Q: What is the target, and where does the binder sit on it?

A: It is a response regulatory domain-containing protein from Alphaproteobacteria. The site is mainly a helix face with a hydrophobic middle and an acidic end, plus a neighboring loop. A 66-residue minibinder lays two helices across it. All structures and binding outcomes here come from computation, not from measurement.

Q: Here is the target sequence: MSERSGMPEVRTDMNAIRKSVILIVDDDALVRVHSNLALEDAGYEVVEATNAADALVKLKERPDIAALFTDVRMPGALNGIDLAHAVHAQRPDIAILVTSGADNGASSALPAAAQFLQKPYTKTQLSQMLQHGQTVRA

And the binder starts as: SPLADFEKQGEKDFKRLVKRYKKDIYKADPGISEKDLAAKLDDLKKYFGQQFAANKKEFLEKLANQ

Co-folded model of the target and the binder:
């Protein structure tokens, strides 16, 4: 039985990016709400999680999630770096963006393809990093 | 003016953030006191101020390069 093969669509314009689904993970409700608003304004659909375990559940429920945007510091068994590695191992197609306040050492602990965004960041920095990470191979 | 428009957008963004954050607060704690709500909204104001400052710096740099 041959596997049914399909070529992934190339997404190279802003209208296509508008439909992309971003999973945001932060235990801080204020940061999470602000990130949600910023991403919705940029045309993304947003799925929220409050910790790494919740995020992994959401990834199973929504296989159409195309990017992960997580804070480094979170309570629980897994932090944002742990989550980034788990997602990269299971879904290397997901663009990973990790944010932190003052911990510059976090960037060296990330999977090689993951991107780091130090707070405070601009809407432009966030949009550019998400657009770069979501380029789909044809 | 471009700066006045930028600051008006900041006010709109702040109001939207307040509205959505209050909705989450009330959902988590329907009986929240006025004092505790004010403290959370003060945290929001400080947070948004930092984010707005970063966005404004970028805006002014772009404006200066035109």
């Amino acid at each position: 039985m041959s596997e049914r093969s399909g070529m992934p669509e190339v997404r190279t314009d802003m209208n296509a990016i508008r439909k992309s689904v971003i999973l945001i993970v932060d235990d801080d409700a204020l940061v999470r709400v602000h990130s949600n608003l910023a991403l919705e304004d940029a045309g993304y659909e947003v799925v929220e999680a409050t910790n790494a375990a919740d995020a992994l559940v959401k990834l199973k429920e929504r296989p159409d999630i195309a990017a992960l945007f997580t804070d480094v510091r979170m309570p629980g068994a897994l932090n944002g770096i742990d989550l980034a590695h788990a997602v990269h191992a299971q879904r290397p197609d997901i663009a990973i963006l990790v944010t932190s306040g003052a911990d510059n050492g976090a960037s060296s602990a990330l999977p090689a393809a993951a991107q780091f965004l130090q707070k405070p960041y601009t809407k432009t920095q966030l949009s550019q990093m998400l657009q770069h990470g979501q380029t789909v191979r044809a | 003016s471009p700066l006045a428009d930028f600051e008006k957008q900041g006010e709109k963004d702040f109001k939207r953030l307040v509205k959505r954050y209050k909705k989450d607060i009330y959902k988590a704690d329907p009986g929240i006191s006025e004092k505790d709500l004010a403290a959370k909204l003060d945290d929001l104001k400080k947070y948004f101020g930092q984010q707005f400052a970063a966005n404004k710096k970028e805006f002014l740099e772009k404006l200066a390069n035109q």

Each candidate is compared with the parent sequence, meaning the best binder so far. What does R16V, in binder helix 1, do?

A: Predicted affinity stays about level. R16 forms a salt bridge with the target's D41, whereas valine rests against the target's L37. Binder residues L17 and R20 lose some contacts and Y21 gains one. The new hydrophobic packing may offset the lost charge pair. The parent sequence keeps R16.

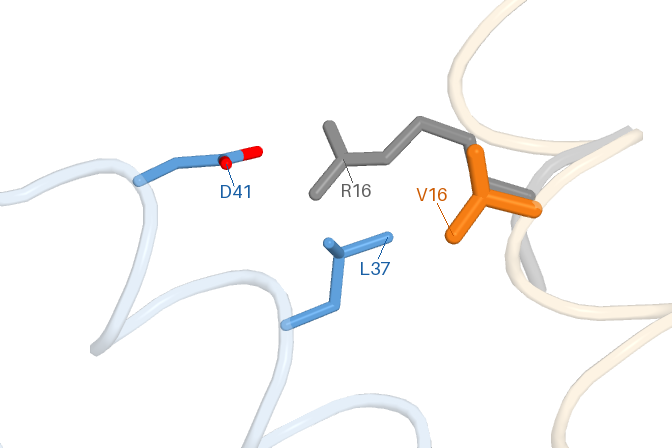
R16V beside target L37 and D41, with the old side chain gray, the new one orange and target residues blue. Here and below, any dashes link polar atoms that lie close in one sampled model; the text follows the consensus of the predictions, so the two can differ.

Q: What about Y47R, in helix 2?

A: It is a far poorer predicted binder. Y47 lies against the target's L30, V31 and H34 and hydrogen-bonds to that histidine. With arginine, the binder cannot be placed reliably. A flexible, charged side chain probably cannot replace an aromatic ring on this largely nonpolar patch, and Y47 stays.

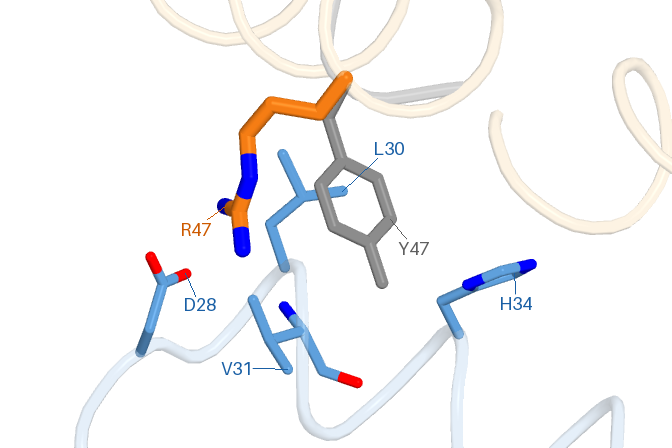
Y47R overlaid on the parent sequence's pose, with target D28, L30, V31 and H34.

Q: How does D24E, in helix 1, fare?

A: Predicted affinity rises, and this candidate becomes the parent sequence. Both acids lean on the target's V33, so the contacts do not explain the gain. Glutamate's extra methylene may let the same charge settle in a more comfortable position.

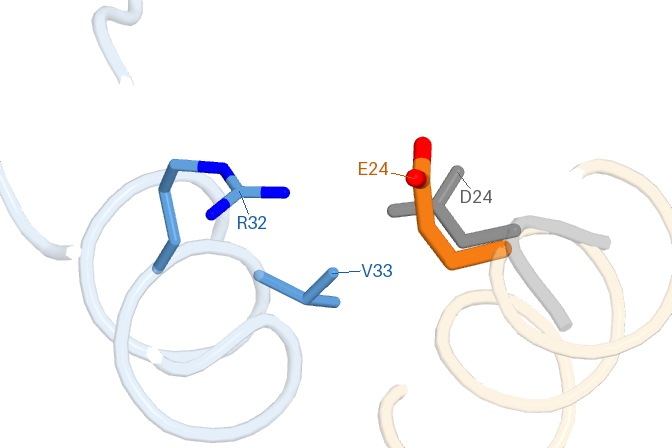
D24E with target R32 and V33.

Q: And L44A, in helix 2?

A: This is a better predicted binder, so L44A joins D24E in the parent sequence. Alanine still meets the target's L30, as leucine does. Elsewhere, binder E24 loses contact with target V33, and binder N55 with target T122. The smaller side chain might let the helices seat differently, though no new contact accounts for the result.

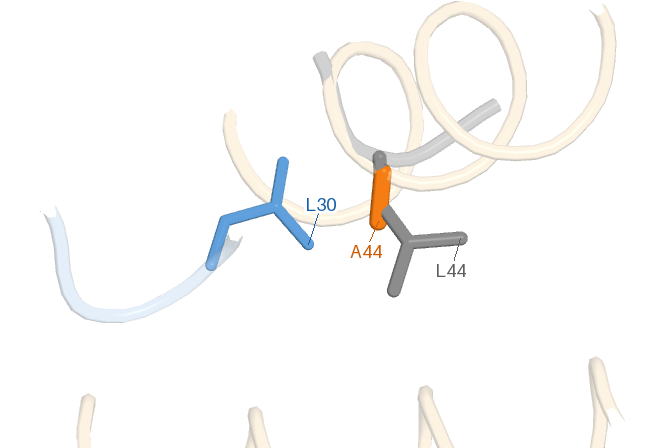
L44A next to target L30.

Q: What happens with D13P, in helix 1?

A: It brings a predicted loss and is dropped. D13 forms a salt bridge with the target's K123, while also lying near the like-charged D41. Proline makes no lasting contact, and its lack of a backbone amide hydrogen may unsettle the helix too.

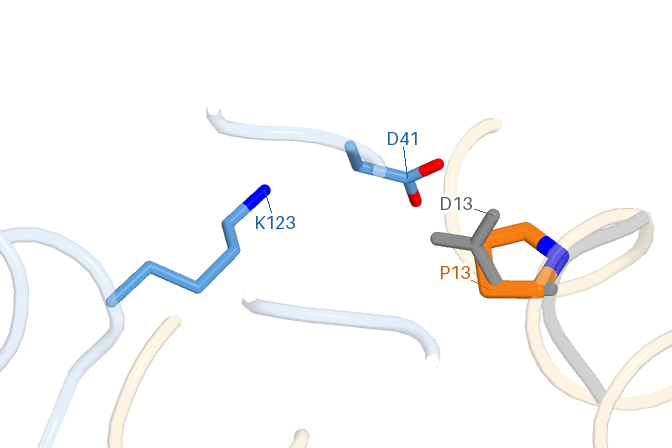
D13P with target D41 and K123.

Q: How does R16N compare?

A: Predicted affinity falls, so R16 remains. In this parent sequence, arginine both lies along the target's L37 and pairs with its D41. Asparagine only grazes L37, although binder N55 regains target T122. Unlike valine, this short polar side chain seems to offer little packing in exchange for the salt bridge.

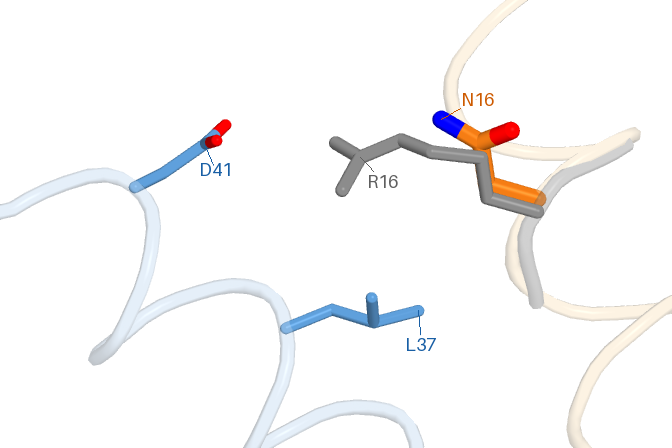
R16N with target L37 and D41.

Q: What does reversing a charge with D13R do?

A: The predicted loss is large, and D13 stays. Arginine pairs with the target's D41 and touches its L37, but puts positive charge beside K123, the aspartate's former partner. Binder L17, R20 and Y47 each lose a contact, while F48 gains some packing. Repulsion from K123 and a shifted interface plausibly outweigh the new salt bridge.

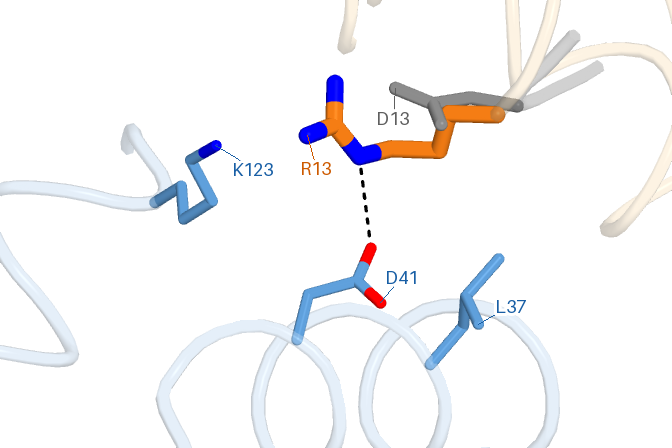
D13R among target L37, D41 and K123.

Q: And F48S, in helix 2?

A: There is no real change in predicted affinity, and the parent sequence stands. F48 only brushes the target's H34, and serine has no consistent contact. The hydrogen bond from binder Y47 to H34 also disappears, which suggests that this bond is dispensable.

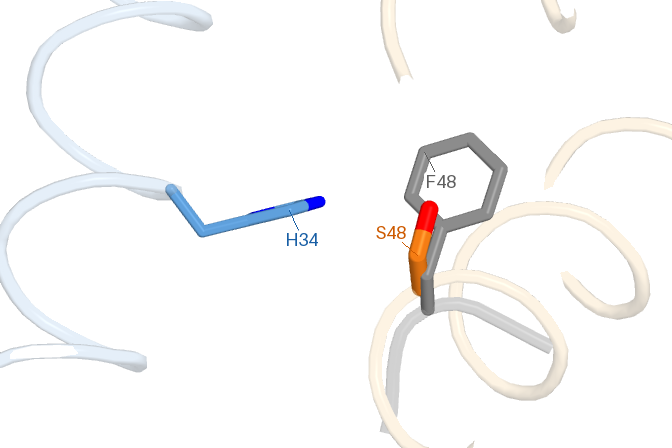
F48S near target H34.

Q: What comes of D43K, in the same helix?

A: Predicted binding is much the same, so the change is not kept. Either side chain just skims the target's L30. The position appears too peripheral for its charge to matter.

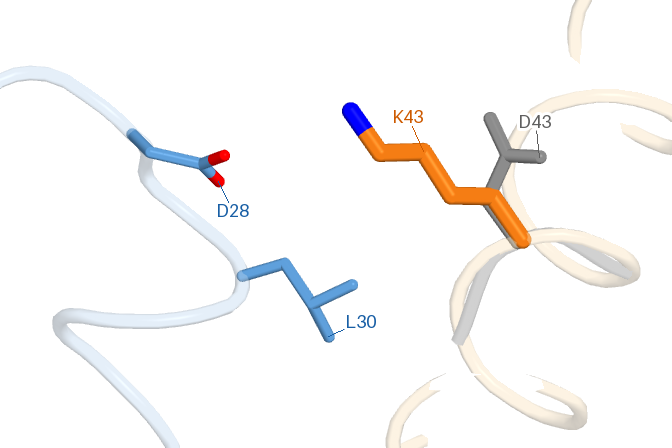
D43K with target D28 and L30.

Q: How does R16Y turn out?

A: Predicted affinity falls sharply, and the candidate is set aside. Tyrosine keeps contact with target L37 but gives up the D41 salt bridge. Binder L17 leaves target L30, and binder R20 leaves target N36 and L37, while the binder's D13, E24 and F48 gain packing. Valine sheds those same contacts without penalty, albeit in an earlier parent sequence, so the bulky ring may be forcing a less favorable fit.

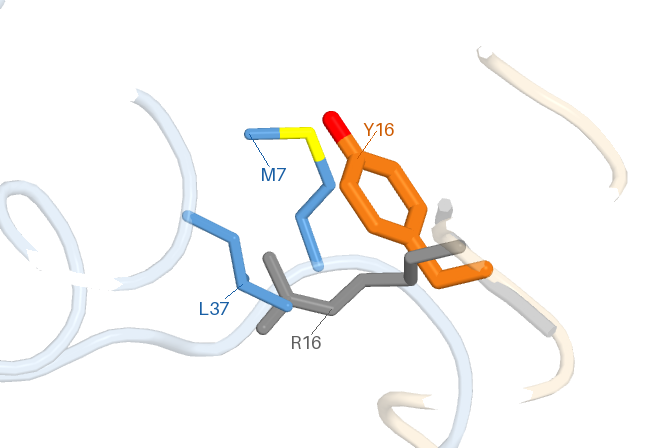
R16Y with target M7 and L37, the old binder overlaid on the new pose.

Q: What about L17M, in helix 1?

A: It is an about equal predicted binder, and L17 is retained. Leucine spans the target's L30, V33, H34 and L37, and methionine reaches all but V33. Target H34 gains packing from binder F48 and loses its hydrogen bond to binder Y47. A flexible hydrophobic chain seems an adequate substitute.

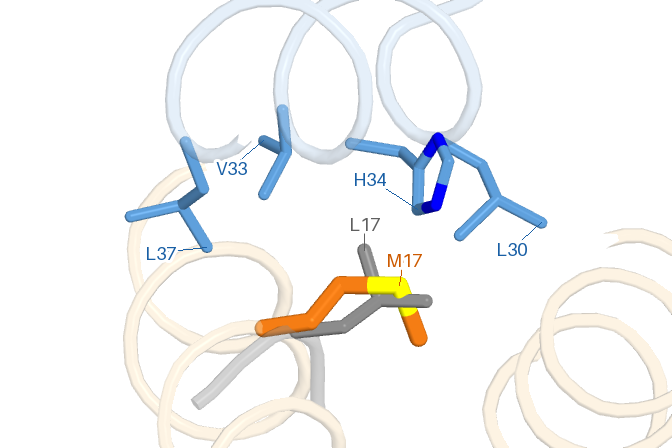
L17M facing target L30, V33, H34 and L37.

Q: And Q51F, in helix 2?

A: That gives a predicted gain and enters the parent sequence. Glutamine touches only the target's H34, while phenylalanine also reaches K119, P120 and Y121 in the target's loop. The ring probably fills the space between helix and loop. Around it, binder Y47 moves its hydrogen bond from H34 to K119, binder Q50 meets P120, and, farther off, binder E24 meets target A29.

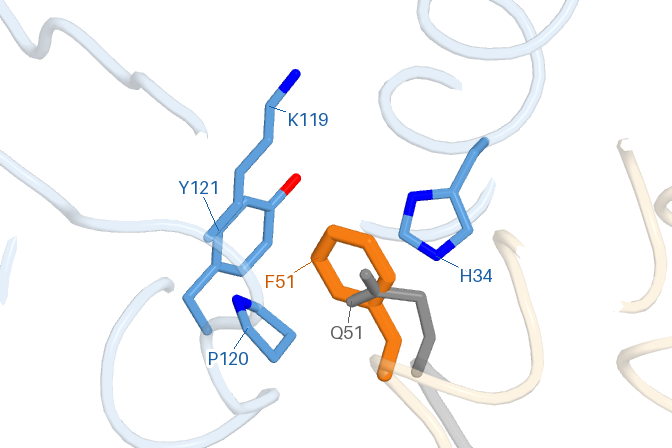
Q51F with target H34, K119, P120 and Y121.

Q: What does L17Q do?

A: Predicted affinity holds steady, and the parent sequence is unchanged. Of leucine's contacts along the target helix, glutamine keeps only L37. However, binder Y21 now covers target V33, and binder F48 covers target L30 and H34, so neighbors may be compensating.

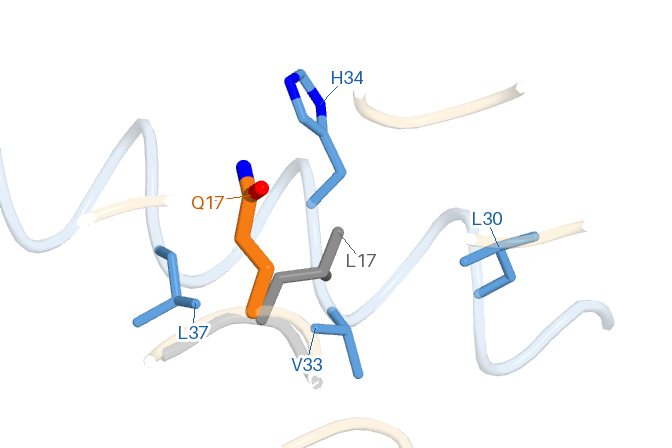
L17Q facing target L30, V33, H34 and L37.

Q: How does R20G, in helix 1, fare?

A: It is neither a predicted gain nor a loss, and is not adopted. R20 lies over the target's V33 and L37, hydrogen-bonds to its N36 and pairs with its E40. Glycine scarcely reaches V33, and binder L17 loses L37 as well. The contacts do not explain why so much can go at no apparent cost.

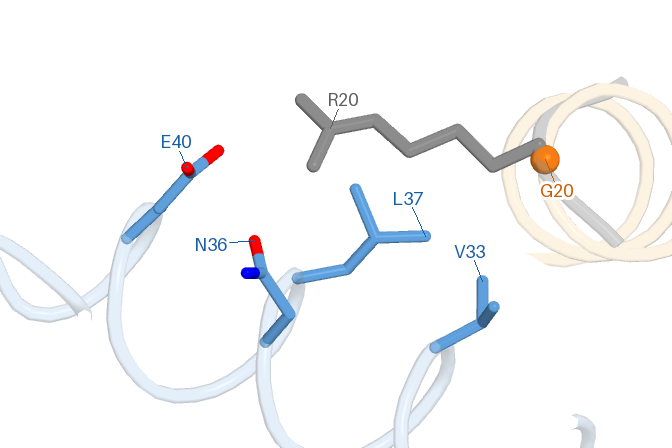
R20G with target V33, N36, L37 and E40.

Q: And R20K?

A: This candidate roughly ties in predicted affinity, leaving R20 in place. Lysine preserves the packing against target V33 and L37 but not the polar links to N36 and E40. Together with glycine, it suggests that those links add little, perhaps because water competes for them.

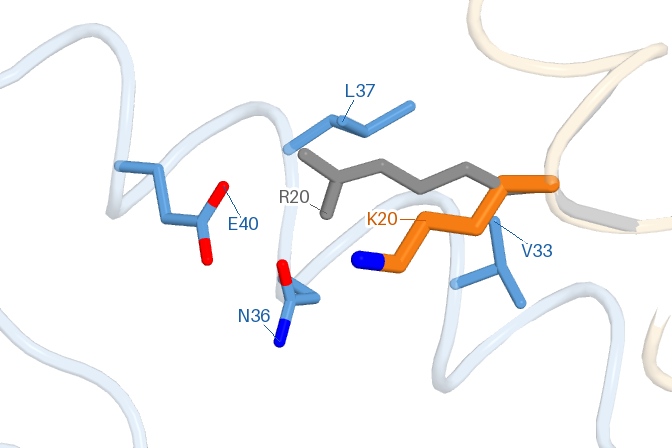
R20K with target V33, N36, L37 and E40.

Q: What happens with D43E?

A: Predicted binding hardly moves, so D43 stays. Glutamate, like aspartate, makes only glancing contact with the target's L30. Extra length appears to matter no more than charge at this edge.

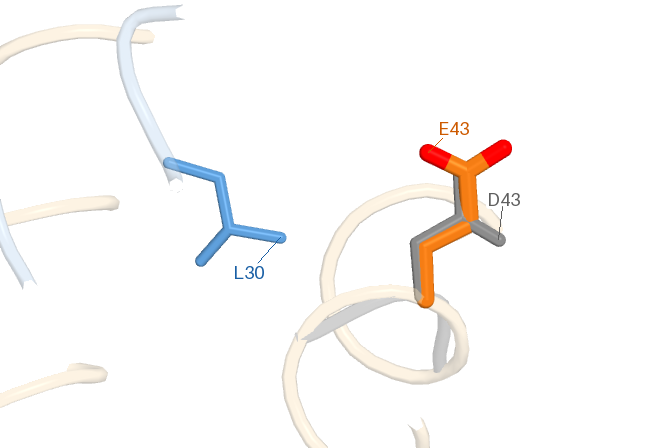
D43E near target L30.

Q: What about E58D, toward the end of helix 2?

A: It is a comparable predicted binder and is not carried forward. E58 hydrogen-bonds to the target's T122 and T124 and rests against T122. The shorter aspartate keeps only the T124 bond, implying that its reach to T122 is not essential.

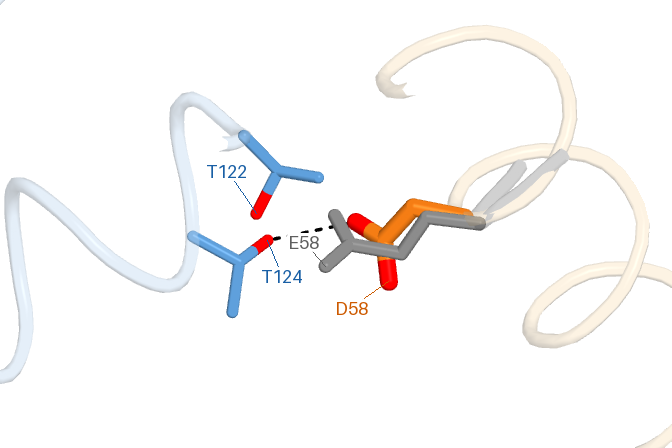
E58D with target T122 and T124.

Q: How does L17F compare?

A: Predicted affinity is essentially unchanged, and leucine remains. Phenylalanine covers the same target residues, L30, V33, H34 and L37, while binder R16 loses L37 and binder A44 loses L30. The ring seems to fit, but partly by taking surface from its neighbors.

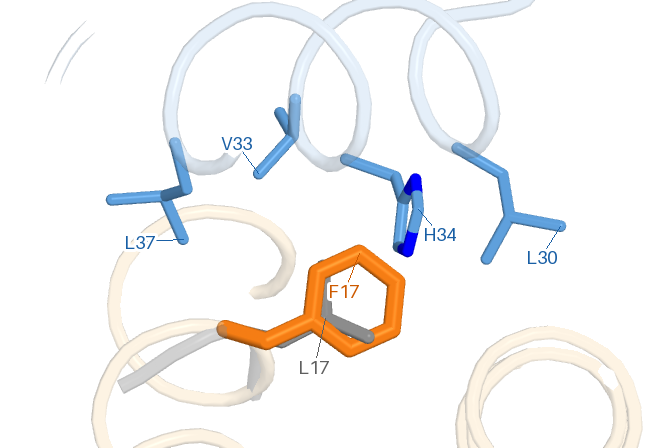
L17F facing target L30, V33, H34 and L37.

Q: And E58W?

A: The prediction is a draw, so E58 is kept. Tryptophan gives up the hydrogen bonds to target T122 and T124 and leans on T124 instead. Either that packing compensates or the position contributes little.

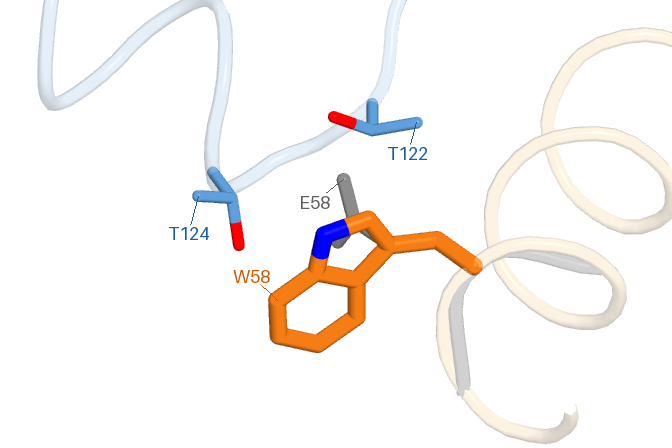
E58W with target T122 and T124.

Q: Which design is best overall?

A: The one carrying D24E/L44A/Q51F, a far better predicted binder than the start, with a confidently modelled interface. In that model, binder E24 forms a salt bridge with target R32, though it also lies near the target's acidic E48, and binder K62 hydrogen-bonds to target T124.

Its sequence is: SPLADFEKQGEKDFKRLVKRYKKEIYKADPGISEKDLAAKLDDAKKYFGQFFAANKKEFLEKLANQ

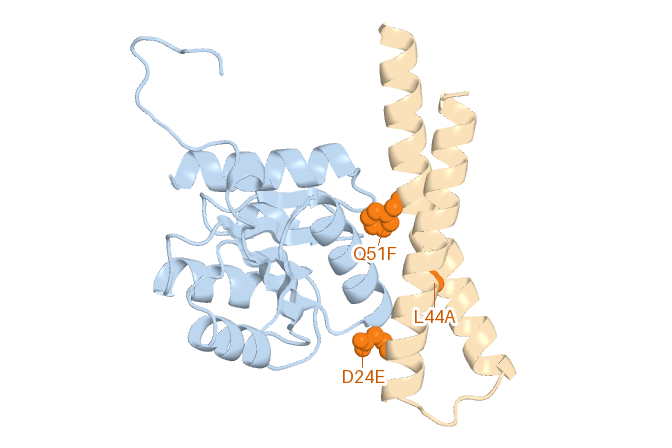
The whole final complex, with the target pale blue, the binder pale orange and the side chains of D24E/L44A/Q51F as orange spheres.

Q: So what does this target want from a binder?

A: The predictions favor aromatic rings on binder helix 2, with Y47 over the target's L30, V31 and H34, and F51 linking H34 to the loop around P120. They prefer a small alanine to leucine at binder position 44, and glutamate to aspartate at 24. Also on helix 1, they favor an acidic D13 facing target K123, and R16 reaching target L37 and D41, although valine is tolerated there in the starting design.

Binder position 17 is central but accommodating, while 20, 43, 48 and 58 accept each change tried, so a long list of contacts need not mark a critical residue. The changes to avoid, by these predictions, are arginine at 47, proline or arginine at 13, and asparagine or tyrosine at 16.